The target is the heterocyst frequency control protein PatD from Planktothrix.

Target sequence: MLSKSTSQAIDQFQNTLKQLHTTLILVPFDSTDLKQTFQQAKVTFQTQIMGINESDFDPPVESKIQSYLTETHKQMRLLEMDLKFLQASHQSATFRTRLTQIQNRLDLLLSYGEAILKDV

Starting nanobody, numbered sequentially along the chain: QVQLQESGGGLVQPGGSLRLSCAASGDISSIKIWGWYRQAPGHQRELVAVKIDERHIGYTESVKGRFTISRDNARKMVYLQMNSLKPEDTAVYYCNANTRYGVTVEPDPDSYWGQGTQVTVSS

This is the structural model for those sequences.
Amino acid sequence: MLSKSTSQAIDQFQNTLKQLHTTLILVPFDSTDLKQTFQQAKVTFQTQIMGINESDFDPPVESKIQSYLTETHKQMRLLEMDLKFLQASHQSATFRTRLTQIQNRLDLLLSYGEAILKDV
Amino acid sequence: QVQLQESGGGLVQPGGSLRLSCAASGDISSIKIWGWYRQAPGHQRELVAVKIDERHIGYTESVKGRFTISRDNARKMVYLQMNSLKPEDTAVYYCNANTRYGVTVEPDPDSYWGQGTQVTVSS
């Protein structure tokens, strides 16, 4: 099962993702606030999530943590790129498409954390 | 299925207050986000307030400090306390519930909406 410190790290990261979602759903965004809330999520991921060692856990928990880390890292990289493209968007249709993609990505990220926390 | 019903709208003078209520029925266990939206005639529906949990609440800039979203999960109620009302707040107000975090203001099948309650702010 997850350790208390690992569960707290994942919960803290989930909170940064919820804050980012709240910022994005409120249109128009403050671009400074958006950058700051994404930076909080990125720093929390780098300092607290990427340091989780799945080998400290027994199978099947090890496998679930490995999948969580791999998929979450992938989505965080894609999210950063999407946010850069969102800020460069000048047409409303392109902006809306990119915003929808970002929101779907946040839903995936939040779902990953919910699943790993529920299974333990 | 979730059904939402708003109440508490009405006519009020500038500077006045109203409290909107939203009664939810059905299985609300899958709801991730609760919200209030408004739509004035000839305008697109806009987000007013959103609540994920007690630590993650957002308000559109024009209502910050004047409106408060709250929830009573045991009674399946969501509220919008509206203070210091202005003529610009005149709109139909909609309660909203979403089963996903990544939804937008646009309708989709993961989103539930009430029928709306009219708020009119005029002297």

All structures and binding effects here are computational predictions, and none was measured in an experiment.

## Round 1: I52W

I52W, in the binder's CDR2, reduces predicted binding, and the starting design remains the baseline. I52 rests against target K18, whereas the tryptophan variant cannot be placed reliably on the target. The indole may be too bulky for the space beside that helix.

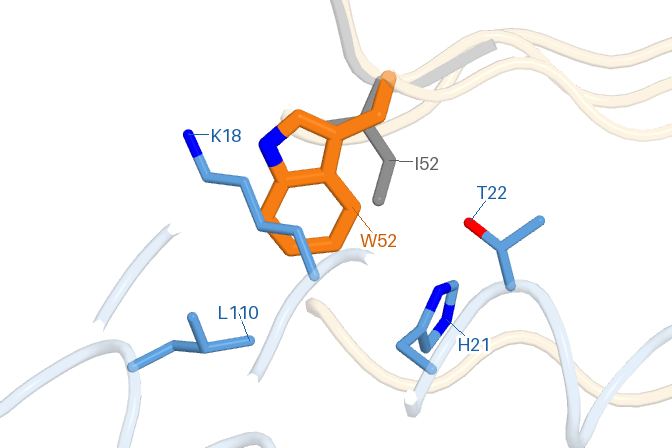
I52W near target K18, H21, T22 and L110, with the old side chain gray, the new one orange and target residues blue. Here and below, any dashes link polar atoms that lie close in one sampled model; a bond that most other predictions lack is treated as absent in the text.

## Round 2: D53S/Y101R

The pair D53S/Y101R is strongly disfavored by the calculation and is dropped. In CDR2, D53 forms a salt bridge with target K18. In CDR3, Y101 lies against target L110 and E114, hydrogen-bonds to E114, and uses its backbone to bond with H21 and D107. With both the acid and the ring gone, no dependable binding mode emerges, and this round cannot divide the blame between them.

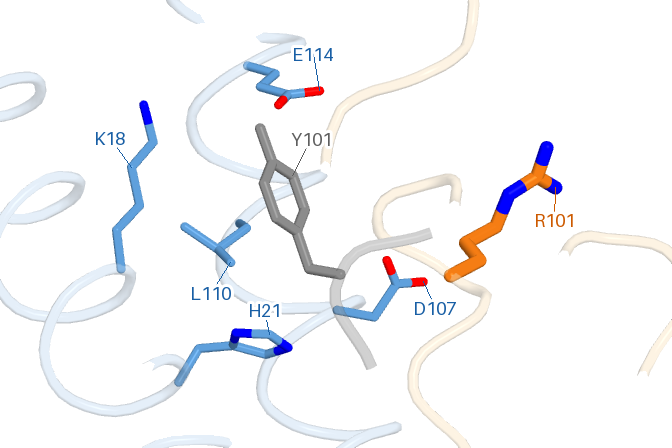
Y101R laid onto the baseline pose, with target K18, H21, D107, L110 and E114.

## Round 3: Y101S

With Y101S, predicted affinity falls sharply, so the baseline stands. The model gives no trustworthy complex. Serine keeps a hydroxyl but is probably too short to cover target L110 or reach E114 as the tyrosine does.

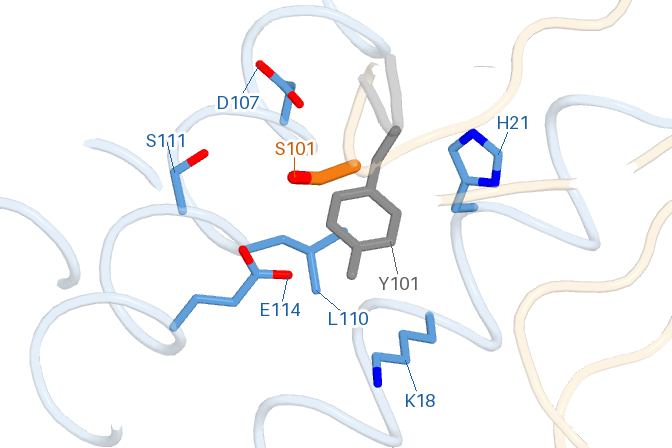
Y101S laid onto the baseline pose, with target K18, H21, D107, L110, S111 and E114.

## Round 4: I52D

I52D is predicted to impair binding severely and is not kept. The contact between I52 and target K18 gives way to an uncertain placement of the whole binder. An acid beside a lysine might seem attractive, but binder D53 already pairs with that charge. Position 52 more likely serves to cover the hydrocarbon part of the lysine side chain.

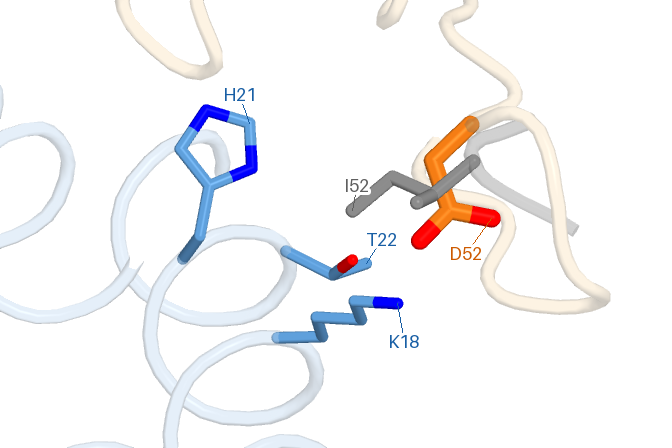
I52D with target K18, H21 and T22.

## Round 5: D108T

D108T, in the binder's CDR3, improves predicted binding and becomes the baseline. Neither the aspartate nor the threonine keeps up a contact with the target, so the contacts do not explain the gain. An effect on the loop's shape or charge is possible.

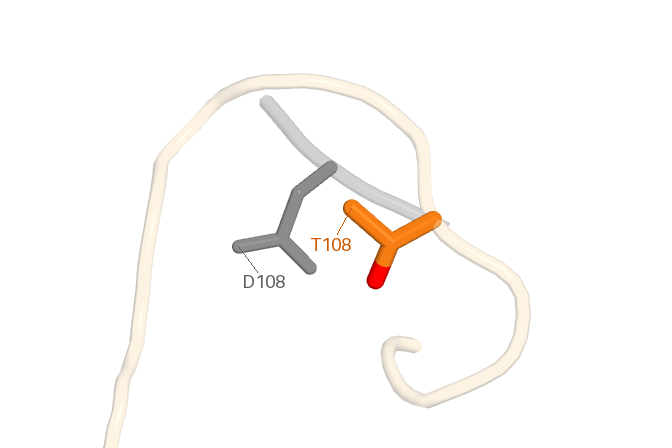
D108T, with no target residue close enough to be drawn.

## Round 6: R100T

Predicted binding is reduced by R100T, and the edit is set aside. In the current baseline, R100 of CDR3 leans on target D107, which threonine only grazes. The shorter, neutral side chain may give up useful contact with this acidic spot.

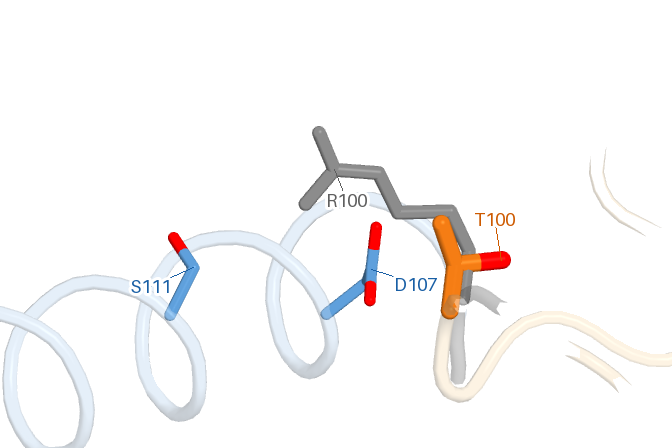
R100T with target D107 and S111.

## Round 7: I52S

I52S is predicted to diminish binding greatly, leaving the baseline as it is. Serine hardly reaches target K18. Binder Y101 now meets K18 and loses the close fit against target D107 that it has in the baseline, so the disturbance spreads to CDR3. Together with the tryptophan and aspartate results, this suggests that position 52 needs a nonpolar side chain of moderate size.

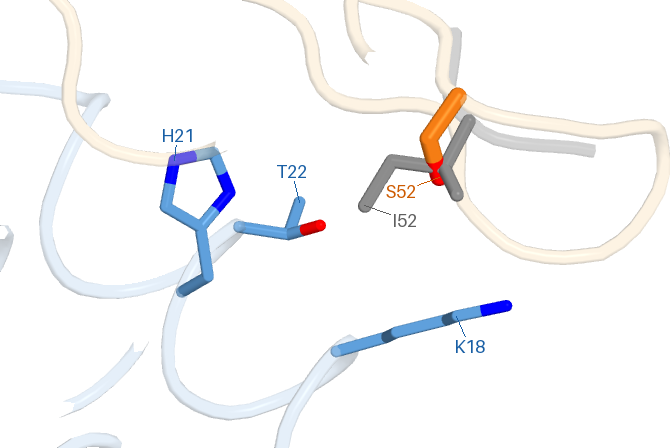
I52S with target K18, H21 and T22.

## Round 8: R55W

The calculation disfavors R55W, in CDR2, and the arginine stays. R55 only brushes target N15 and Q19, and tryptophan makes no lasting contact at all. Binder R100 picks up a hydrogen bond to target N104, yet the net effect is a loss. The contacts say little about why, though a large aromatic group may be poorly suited to this polar edge.

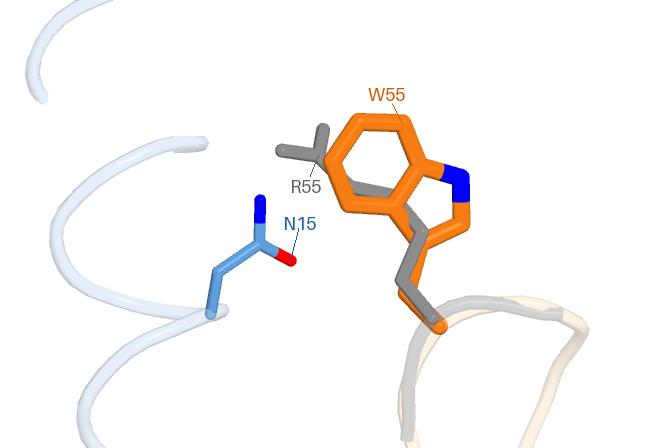
R55W with target N15.

## Round 9: K32L

Predicted affinity falls with K32L, which is not carried forward. K32, in CDR1, forms a salt bridge with target E114, while leucine does not engage the target. Losing the charge pair is the likely cause.

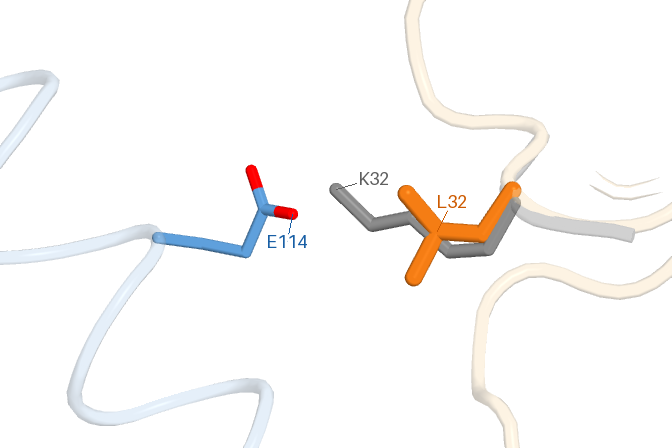
K32L with target E114.

## Round 10: R100L

R100L brings a large drop in predicted binding and is discarded. The arginine's contact with target D107 is replaced by a complex too uncertain to interpret. Leucine fares worse than threonine did, perhaps because a wholly nonpolar side chain is a poor neighbor for the aspartate.

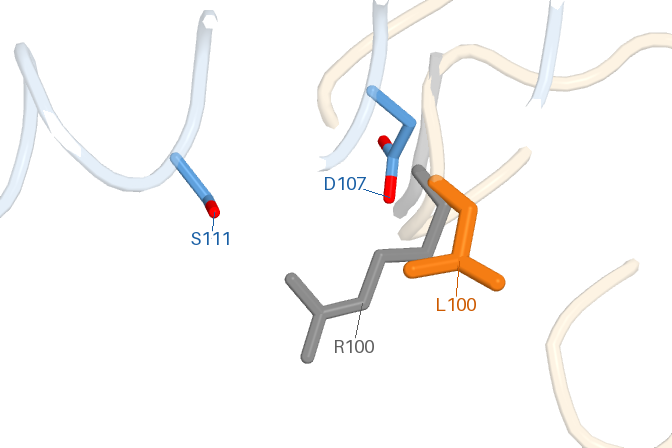
R100L with target D107 and S111.

## Round 11: Y101R

Y101R, this time alone, is heavily disfavored by the calculation, and the baseline keeps its tyrosine. Y101 spans target D107, L110 and E114, but the arginine variant finds no reliable orientation. Although the acids on either side could in principle welcome a positive charge, the site appears to need the flat ring. This edit could account for the round 2 result by itself, which leaves the effect of D53S unknown.

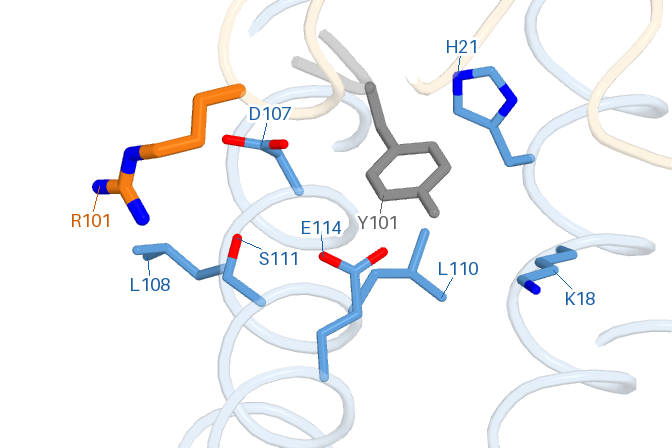
Y101R laid onto the baseline pose, with target K18, H21, D107, L108, L110, S111 and E114.

## Round 12: G58V/R100N

G58V/R100N is predicted to boost binding, and both edits join D108T in the baseline. In CDR2, G58 has only a faint contact with target L26, whereas valine nestles against T22, I25 and L26. Framework residue L47 loses its contact with I25. In CDR3, N100 scarcely meets target D107, on which the arginine rested.

Valine covering a largely hydrophobic patch is a plausible source of the gain, especially as the other replacements of R100 were unfavorable. Neither edit is tested alone, however, so the asparagine could be helpful, neutral or a cost that is outweighed.

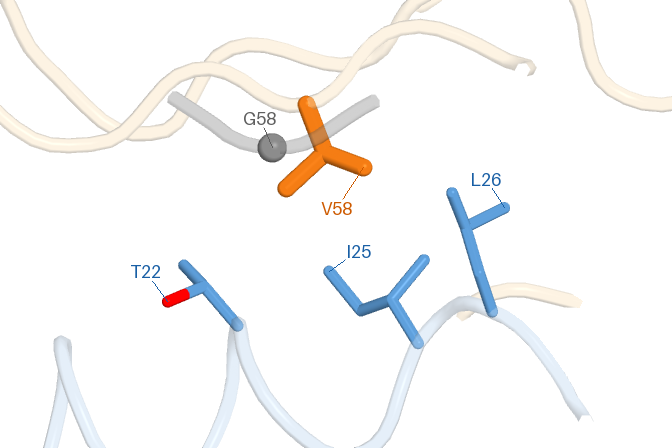
G58V with target T22, I25 and L26.

## Round 13: G102V

Predicted affinity rises with G102V, which is added to the baseline. This CDR3 glycine has no persistent partner on the target, while valine sits against Q103 and N104. Its neighbor, binder V103, gains a backbone hydrogen bond to target Q103. In CDR2, I52 now also reaches target H21, and H56 reaches T22.

Binder K32 and Y101 fit less closely against target E114 and H21, respectively, but keep their polar bonds to them. The valine probably adds contact surface and may also steady the loop, since it allows fewer backbone shapes than glycine.

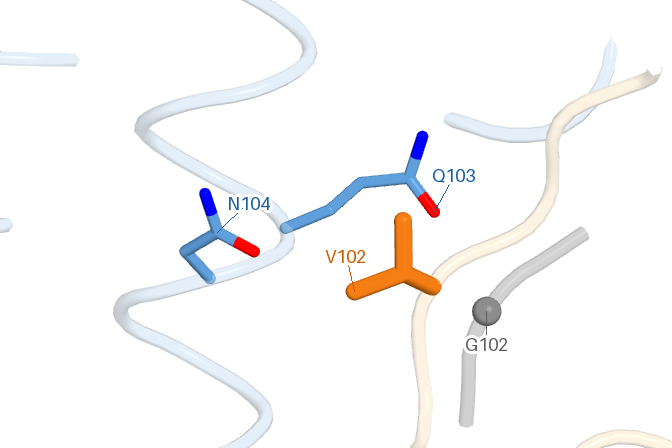
G102V with target Q103 and N104.

## Round 14: Y101S

On this baseline, Y101S is again predicted to impair binding severely, and it is not adopted. Serine touches and hydrogen-bonds to target D107, but the tyrosine's links to H21, L110 and E114 vanish and the binder shifts position. The salt bridge from binder K32 to target E114 breaks, I52 leaves target K18, and H56 no longer lies against N15. These losses across the other loops suggest that Y101 holds the whole binder in register.

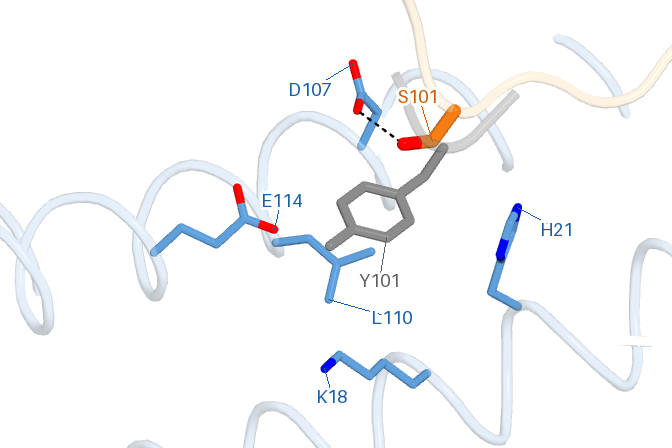
Y101S with target K18, H21, D107, L110 and E114.

## Round 15: H56N

H56N, in CDR2, leaves predicted binding essentially unchanged, and the baseline retains histidine. H56 hydrogen-bonds to the backbone of target N15 and lies along N15, K18, Q19 and T22. Asparagine covers less of this surface, staying against K18, but bonds to N15 and to the backbone of Q19. The added hydrogen bonding may offset the smaller footprint.

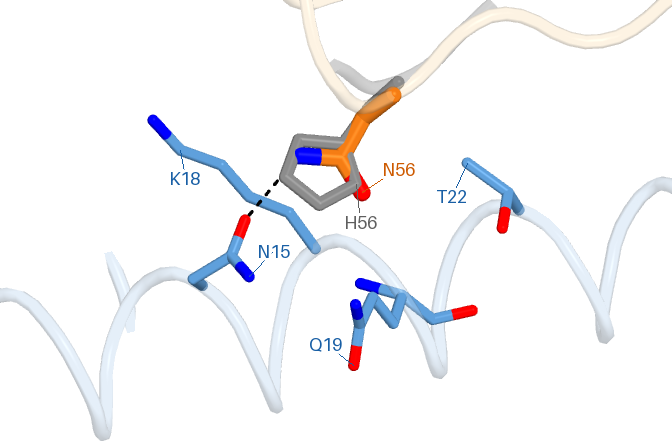
H56N with target N15, K18, Q19 and T22.

## The final design

The best design is the baseline from round 13, carrying G58V/R100N/G102V/D108T. Its predicted binding is greatly improved over the start, and its interface is modelled with confidence.

Final sequence: QVQLQESGGGLVQPGGSLRLSCAASGDISSIKIWGWYRQAPGHQRELVAVKIDERHIVYTESVKGRFTISRDNARKMVYLQMNSLKPEDTAVYYCNANTNYVVTVEPTPDSYWGQGTQVTVSS

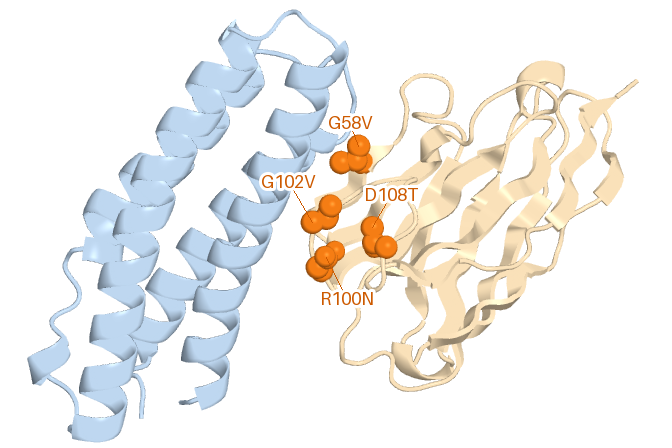
The whole final complex, with the target pale blue, the binder pale orange and the side chains that differ from the start as orange spheres.

## What PatD wants from a binder

The predictions favor a binder that bridges two mainly helical stretches of the target, N15 to L26 and Q103 to E114. Tyrosine at binder position 101 appears to be the anchor, with its ring over target D107, L110 and E114 and hydrogen bonds from both its side chain and its backbone. Position 52 favors a medium-sized hydrophobic residue, isoleucine here, against target K18 and H21. A positive charge at 32 is favored opposite target E114. Binder D53 pairs with target K18 in both the starting and final designs, though its contribution is never isolated.

Around that core, the calculations favor valine in place of glycine at 102, against target Q103 and N104. Valine at 58 suits the T22, I25 and L26 patch, with the caveat that it is favored only as tested, alongside asparagine at 100. Position 56 accepts either histidine or asparagine as a hydrogen-bonding partner near target N15 and Q19. Threonine is preferred to aspartate at binder position 108 for reasons the contacts leave open.

The changes to avoid, according to these predictions, are serine or arginine at 101, a bulky, acidic or small polar residue at 52, leucine at 32, tryptophan at 55, and threonine or especially leucine at 100.